# Fitting a nanobody to an antitoxin domain

The surface covered by this nanobody is made of two helical stretches and a loop, with aromatic side chains set among charged ones. It belongs to an antitoxin Xre/MbcA/ParS-like toxin-binding domain-containing protein from Sphingobacteriaceae.

Target sequence: MTIAQANLLKTIPSRVDTNITLGMIKADKVGPQHLQAIKDLTLFNDEKISDWLDISVKTFRSYKKPHSIIKARIKEHAVMALSLIKHGIEVFGTNENFATWLEKENFFFDKKAPIEFMDTHSGIKFIDDRLTGIEYGDNA

Starting nanobody: QLQLVESGGGLVQAGGSLRLSCTASGSVGIMGWFRQGPGKEREFVAYIIVSSGSTYYADSVKGRFTISRDNAKNTLYLQMNSLKSEDTAVYYCAAITRRNPQNPVWGKGTRVTVSS

Modelled complex:
């Protein structure tokens, strides 16, 4: 992780937060570097991330280029995804542990894998609520 | 070790109501109900995220069953209304722990029989 990327991530809430997300979009603080950060923080390729964002691989690659104009929906999705990733790493300790949890079918996700819900804003919030629930259930 | 103790099962006529309870011995963040009918696989019924109060229901029980929780008593409830014969099952309380978030901790179950 680069110094610039670490500074970028300081502005991202470690829980999905609609007010902060909308504020960042209105202030024009969400851009290609956020999409690159999603790729760098996860173990997923362009194809998977494109599925999360509900865009084509070509569009995702285009949005990572400097000075790209990114639709507001995708900016919102990207901040929410980054918040989810930060939260998941905090709960599970590593990207790898979080990715494993995301990819395994779960009784509490109707026998689907949590990652199947990441293609909508509501789905990301749904996953984030479960991460909070897991944290709250710590018997320490 | 986390323990889950269910109660409230019994015999009820179709159209009737029952309320199930599940008390957890320790702090849990996600709790739910599952059921297993005769000769069937265990299936999801409902769950609640304790911190947010968010609830989720299987389509087969939506509108008839209500999940809720008394945080002070660390107790989960399932209010079952308009019961049907297909609701006959052993109902299991389940909880997710941080230690093993892929695999719920299960209670021993409580039997619900719906007669016509």

The target's loop presents Phe107 and Phe108, flanked by Lys104, Asn106 and Lys111. One helical stretch supplies Val91, Phe92 and Trp101, and the other carries Phe126 through Asp138. Numbering is sequential along each chain and follows no antibody scheme.

All structures and outcomes here are computed predictions, untested by experiment. Each trial alters the working design, meaning the best binder so far.

## 1. G29V+Y47F

The binder's Gly29 grazes the target's Gly133, Tyr136 and Gly137, while its Tyr47 rests against target Phe108 and Arg130, hydrogen bonding to Arg130 and the Phe108 backbone. What happens with valine at 29 and phenylalanine at 47?

Predicted binding is reduced, and the pair is dropped. No reliable pose emerges, and either the added bulk or the missing hydroxyl could be responsible.

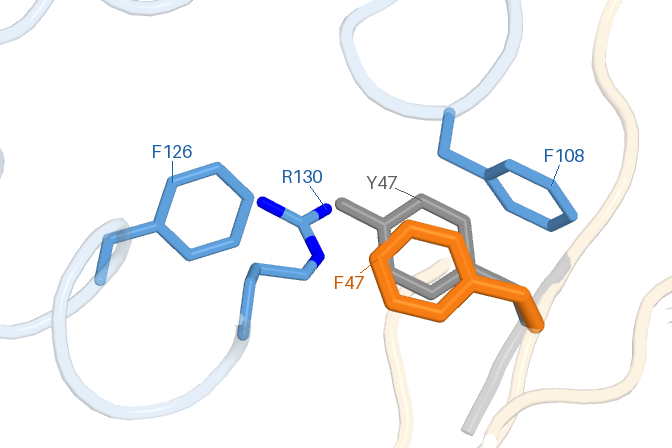
Y47F beside target Phe108, Phe126 and Arg130, with the old side chain gray, the new one orange and target residues blue. Throughout, dashed lines are the polar contacts of just the one model drawn; only those that persist from model to model count as bonds in the text.

## 2. G29N

Can binder Gly29, with its faint contact near target Tyr136, take a polar asparagine as the only substitution?

This is expected to hurt, so glycine stays. The binder again cannot be placed with confidence. Perhaps the position has little room, or needs a backbone shape that glycine adopts easily.

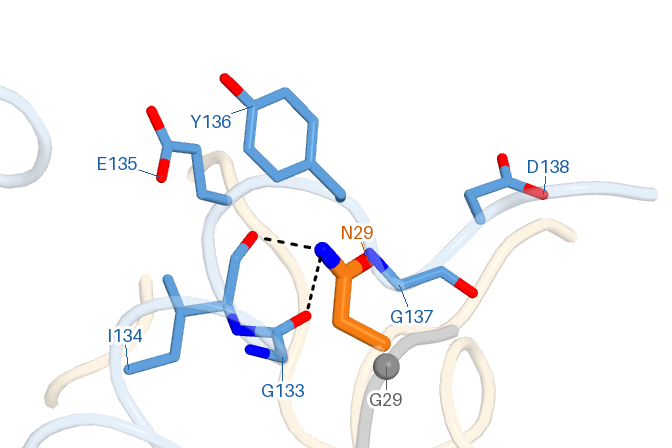
G29N beside the target stretch from Gly133 to Asp138.

## 3. Y47W

Binder Tyr47 offers target Phe108 and Arg130 both a ring and hydrogen bonds. How does the larger tryptophan compare?

Predicted binding is essentially unchanged, and tyrosine is retained. Tryptophan lies against Phe108 but gives up the hydrogen bonds and the Arg130 contact, while binder Ala94 loses touch with Phe108. A broad aromatic face may make up for those losses.

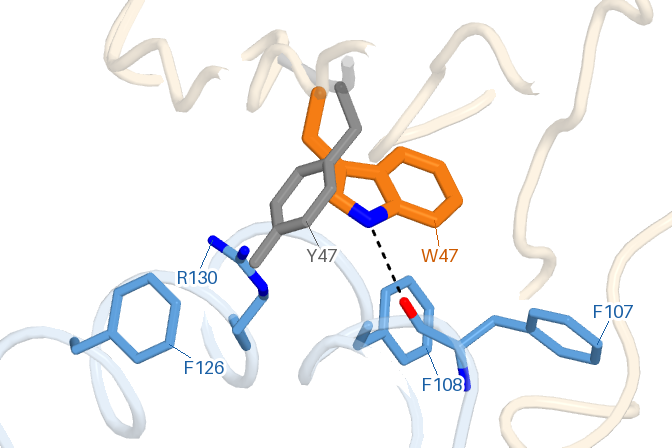
Y47W with target Phe107, Phe108, Phe126 and Arg130.

## 4. Q102L

The binder's Gln102 leans on target Trp101 and Lys104. Does a nonpolar leucine make a difference?

The two designs are about level by the score, so leucine is not adopted. It keeps only the Trp101 contact. Elsewhere, binder Ile49 meets target Asp129 and binder Arg98 bonds to the backbone of target Glu90, so gains and losses may cancel.

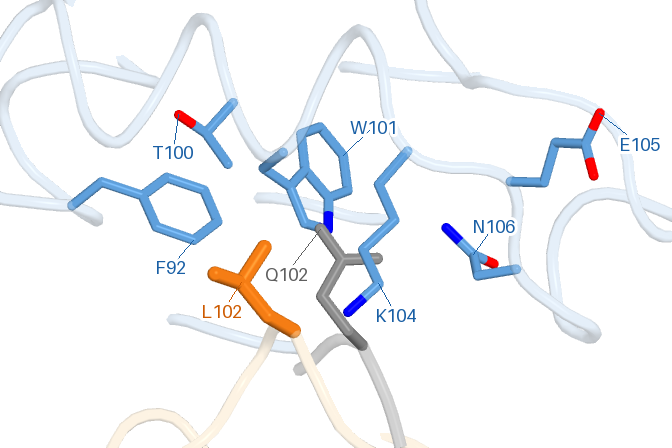
Q102L among target residues including Phe92, Trp101 and Lys104.

## 5. Q102G

What if glycine replaces binder Gln102, removing the side chain that meets target Trp101 and Lys104?

Predicted binding is improved, and Q102G enters the working design. Glycine only brushes the target. Binder Ser27 gains a hydrogen bond to the backbone of target Gly137, while binder Pro101 leaves target Ile134. The local contacts do not explain the gain, though the binder's loop may settle more easily.

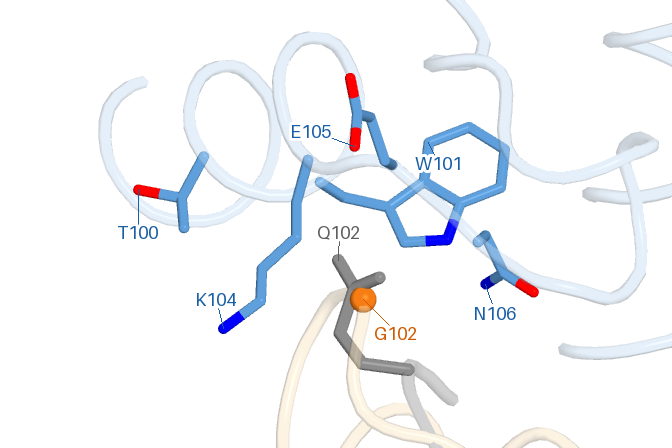
Q102G near target Thr100, Trp101 and Lys104 to Asn106.

## 6. A94F+P104A

Binder Ala94 and Pro104 both sit against target Phe108. What comes of enlarging the first to phenylalanine and trimming the second to alanine?

The variant is predicted to bind far more weakly and is discarded. It yields no dependable pose. Crowding around Phe108 and a looser binder loop are both plausible, and this trial cannot separate them.

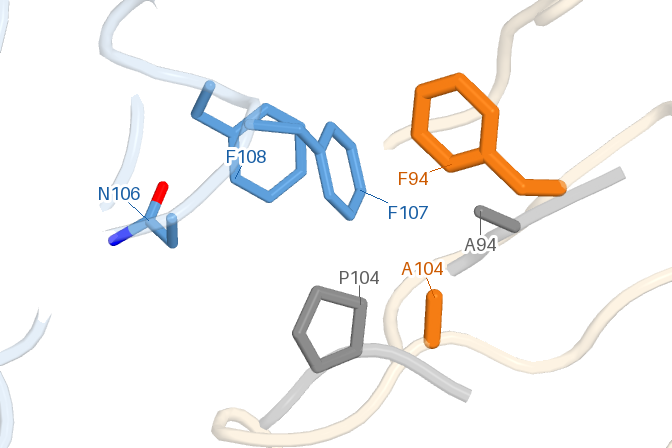
A94F+P104A next to target Asn106, Phe107 and Phe108.

## 7. S51Y+G102M

Binder Ser51 hardly reaches target Gly133 and Tyr136, and binder Gly102 skims target Trp101 and Lys104 to Asn106. How do tyrosine and methionine fare in these places?

The pair is predicted to bind more tightly, and both are carried forward. Tyr51 lies across target Thr132, Gly133 and Tyr136, while Met102 nestles against target Phe92, Thr100 and Trp101. Covering these patches probably outweighs the hydrogen bonds lost at target Gly137 and Asp138, although neither substitution can take sole credit.

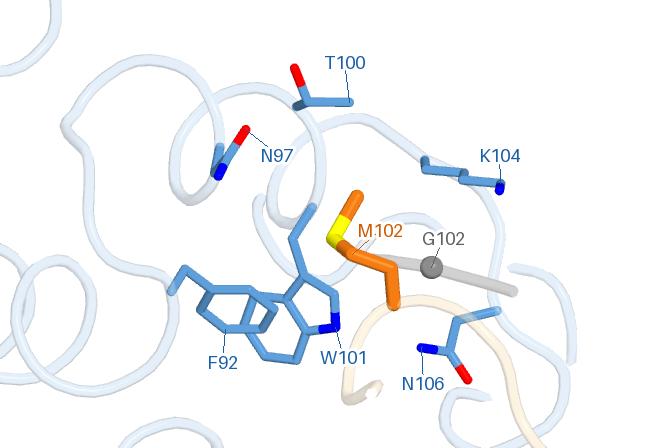
G102M among target residues including Phe92, Thr100 and Trp101.

## 8. S27D

The binder's Ser27 makes only glancing contact with target Gly137, Asp138 and Ala140. Does an aspartate here matter?

Predicted binding is greatly reduced, so serine remains. Aspartate still only grazes Gly137 and Asp138, and contacts alone do not account for so large a drop. Repulsion from the negative charge of Asp138 is one possibility.

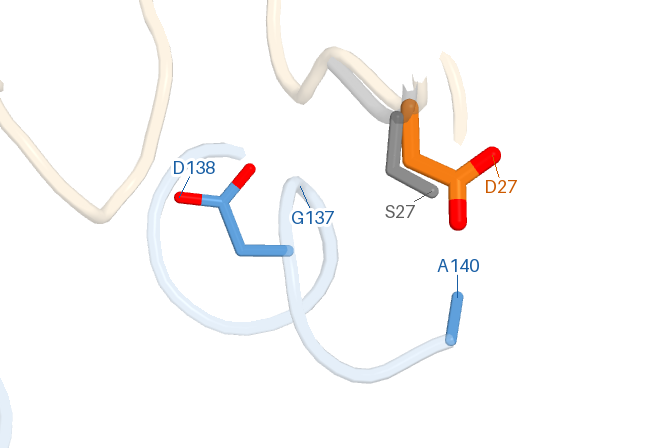
S27D near target Gly137, Asp138 and Ala140.

## 9. M102F

Binder Met102 touches target Phe92, Thr100 and Trp101. How does phenylalanine suit these largely aromatic neighbours?

It is inferior by the score, and methionine stays. The ring keeps those partners and adds target Asn97, but binder Arg98 shifts from target Val91 to the Glu135 backbone, and binder Arg42 leaves target Phe107. A rigid ring may fit less comfortably than a flexible chain.

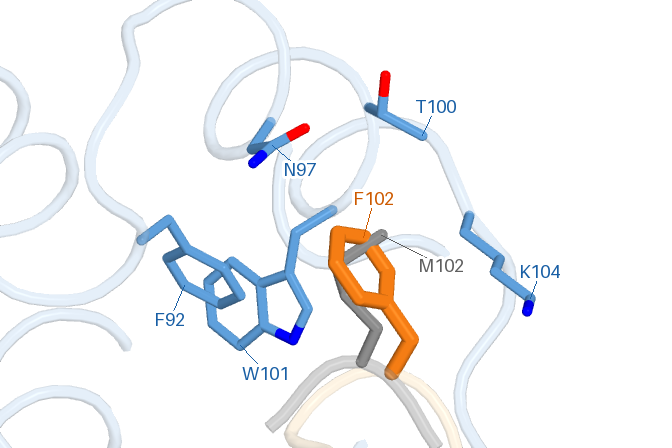
M102F with target Phe92, Asn97, Thr100, Trp101 and Lys104.

## 10. R98L

Binder Arg98 hydrogen bonds to the target backbone at Glu90 and Val91, and lies along Val91, Ile134, Glu135 and Asp138. Can leucine stand in for it?

The substitution is expected to hurt badly and is rejected. Leucine retains only the contacts with Ile134 and Asp138. This acidic neighbourhood probably favors arginine for its reach, positive charge and ability to donate hydrogen bonds.

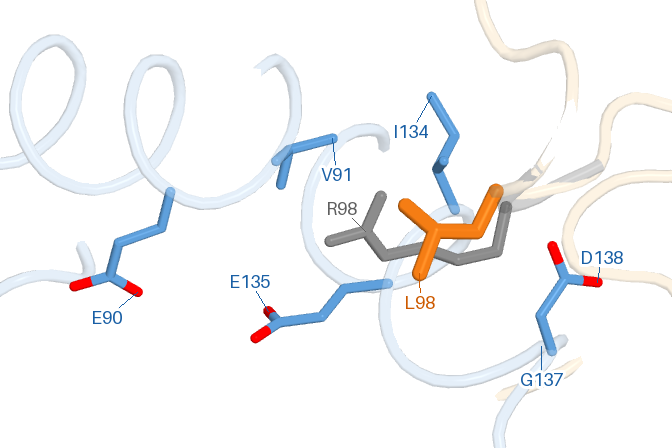
R98L among target residues including Glu90, Val91, Ile134 and Asp138.

## 11. Y51N

The ring of binder Tyr51 covers target Thr132, Gly133 and Tyr136. What does a smaller, polar asparagine do there?

Predicted binding falls sharply, and tyrosine is kept. Asparagine reaches only Tyr136, and binder Arg42 loses its hold on target Phe107 and Lys111. Because Gly133 has no side chain, it likely leaves a shallow hollow that a flat ring covers well.

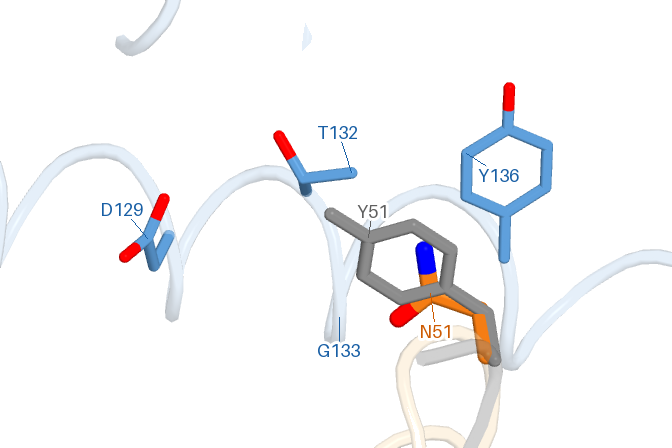
Y51N beside target Asp129, Thr132, Gly133 and Tyr136.

## 12. P104N

Binder Pro104 rests on target Phe108. What follows when asparagine takes its place?

The result is superior by the score and becomes the working design. Asn104 keeps the Phe108 contact and hydrogen bonds to target Asn106. Binder Met102 gains contact with target Asn97 and bonds through its backbone to target Lys104, while binder Arg98 trades the target's Glu90 and Val91 for the Glu135 backbone. The benefit may come from new bonds or from releasing proline's constraint on the loop.

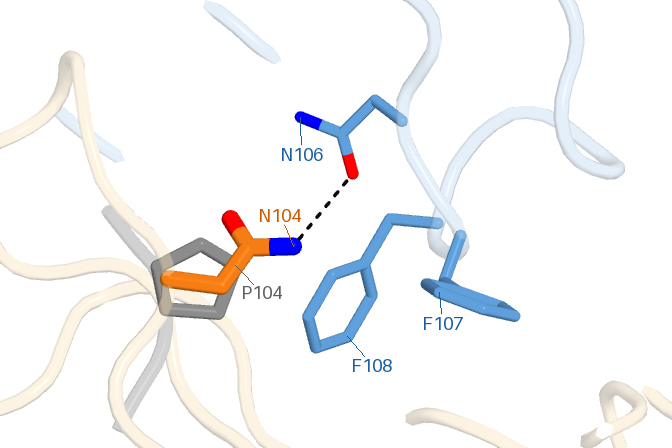
P104N next to target Asn106, Phe107 and Phe108.

## 13. Y47L

Binder Tyr47 now presses on target Phe108 and Arg130 and hydrogen bonds to the latter. Will leucine serve in that role?

This design is predicted to bind much more weakly, so tyrosine stays. Leucine touches both partners without the hydrogen bond, and binder Asn104 loses its bond to target Asn106. Since tryptophan is tolerated without bonding to Arg130, the loss of a large aromatic face is the likelier cause.

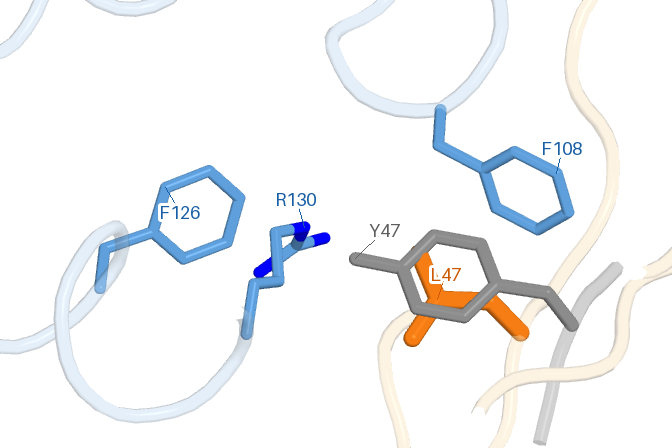
Y47L with target Phe108, Phe126 and Arg130.

## 14. N104M

The binder's Asn104 bonds to target Asn106 and touches Phe108. How does a longer, nonpolar methionine compare?

Predicted binding is reduced, and asparagine remains. Methionine contacts both target Phe107 and Phe108, but the hydrogen bond goes and binder Ala94 parts from Phe108. Its length may disturb the fit around that ring.

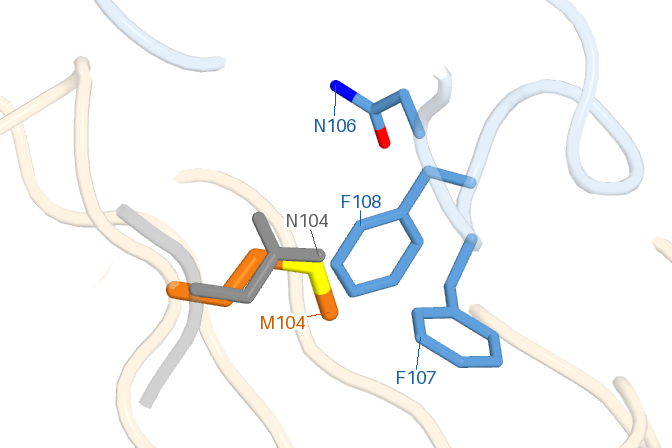
N104M beside target Asn106, Phe107 and Phe108.

## 15. N104I

What if compact, branched isoleucine replaces binder Asn104 against target Asn106 and Phe108?

Predicted binding is about the same, leaving the working design as it is. Isoleucine touches Phe108 without bonding to Asn106, and binder Met102 and Asn103 lose their bonds to target Lys104, while binder Arg98 regains the backbone of target Val91. Modest size at binder position 104 may therefore matter more than the Asn106 bond.

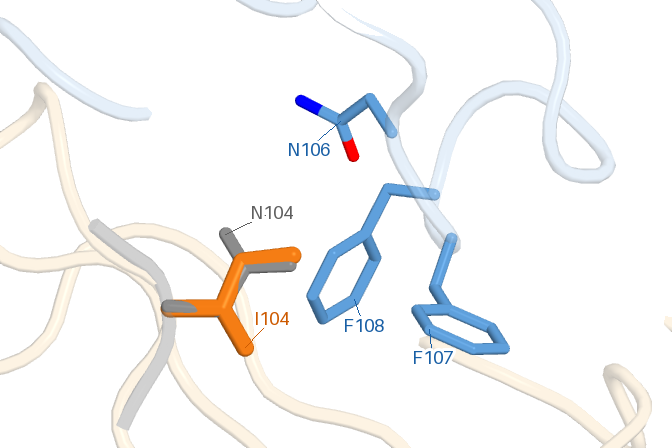
N104I near target Asn106, Phe107 and Phe108.

## 16. V28Y+N104Y

Binder Val28 just brushes target Gly137, while binder Asn104 engages target Asn106 and Phe108. What does tyrosine at both positions bring?

The pair is inferior by the score and is set aside. Tyr28 remains peripheral, whereas Tyr104 bonds to target Asn106 and the Phe107 backbone and touches both Phe107 and Phe108. However, binder Ile30 leaves target Ile134, and binder Arg42 leaves target Phe107 and Lys111. Added bulk may displace existing contacts, though either tyrosine could be responsible.

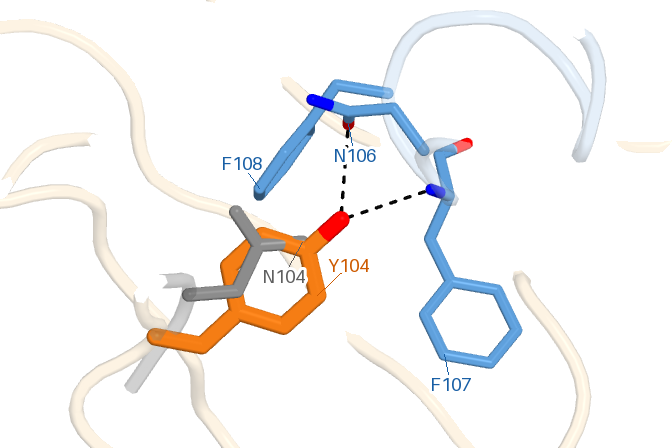
N104Y with target Asn106, Phe107 and Phe108.

## 17. T97Y+P101I

Binder Thr97 scarcely meets target Ile134, and binder Pro101 sits against target Phe92 and Ile134. Do tyrosine at 97 and isoleucine at 101 shift the balance?

Predicted binding hardly changes, and neither is kept. Tyr97 only grazes target Asp138. Ile101 settles on target Asn97, Thr100 and Trp101, while binder Met102 loses target Phe92, Asn97 and Trp101. One nonpolar side chain seems to take over from its neighbour.

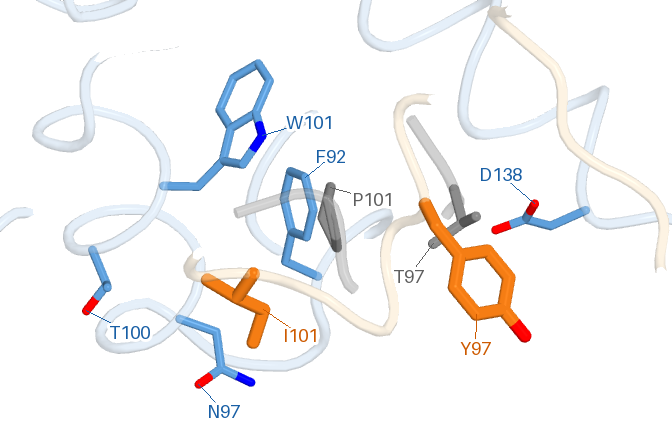
T97Y+P101I near target Phe92, Asn97, Thr100, Trp101 and Asp138, with the old binder laid onto the new pose.

## 18. A94F

The methyl group of binder Ala94 touches target Phe108. What does phenylalanine do here on its own?

It is expected to hurt severely, so alanine stays. The new ring touches Phe108, but binder Phe34 loses that contact, binder Arg42 leaves target Phe107, and the salt bridge from binder Glu41 to target Lys111 breaks. The ring probably overfills the space, which could also explain trial 6.

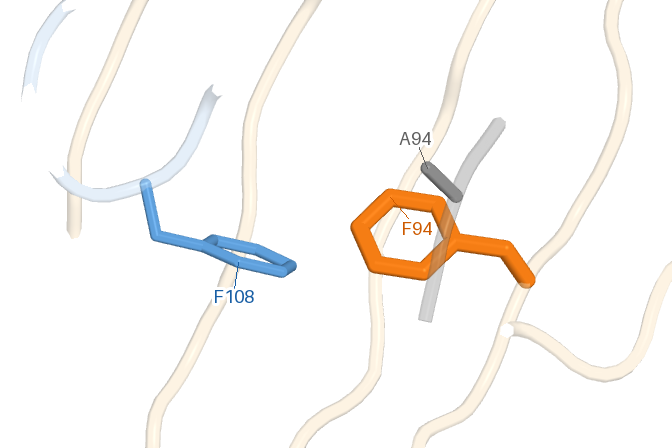
A94F beside target Phe108.

## The resulting design

The best design overall carries S51Y+Q102M+P104N, with position 102 having passed through glycine. Its predicted binding is greatly improved over the start, and its interface is modelled with moderate confidence.

Final nanobody: QLQLVESGGGLVQAGGSLRLSCTASGSVGIMGWFRQGPGKEREFVAYIIVYSGSTYYADSVKGRFTISRDNAKNTLYLQMNSLKSEDTAVYYCAAITRRNPMNNVWGKGTRVTVSS

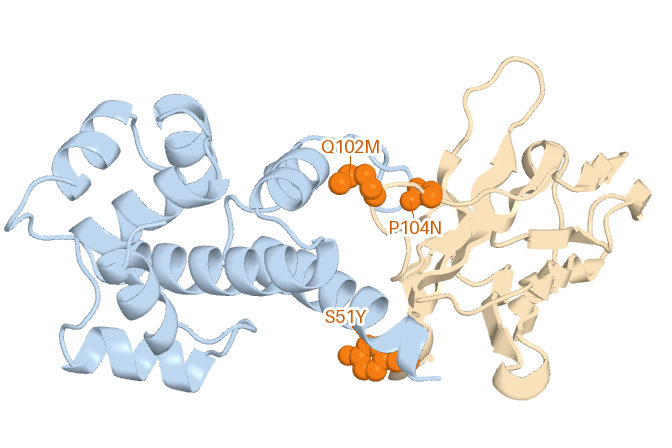
The whole final complex, with the target pale blue, the binder pale orange and side chains that differ from the start as orange spheres.

## What this target wants from a binder

The predictions favor a snug enclosure for target Phe108, formed by binder Ile30, Phe34, Tyr47, Ala94, Ile96 and Asn104. Within it they prefer a large aromatic at 47, a small side chain at 94, and a compact one such as asparagine or isoleucine at 104. Binder Phe34, Arg42 and Trp106 meet target Phe107, and binder Glu41 pairs with target Lys111, although no trial varies these positions.

On the helices, the predictions favor binder Tyr51 over target Gly133 and Tyr136, and binder Arg98 donating hydrogen bonds to the target backbone amid acidic residues. At binder position 102, flexible methionine suits target Phe92 and Trp101 better than phenylalanine does, though its advantage over glycine is never tested alone.

The binder substitutions to avoid, by these predictions, are aspartate at 27, replacement of Gly29, loss of the ring at 47 or 51, leucine at 98, bulk at 94 and long side chains at 104. Extra contacts at one position do not ensure tighter predicted binding, so each should be weighed against what the rest of the interface gives up.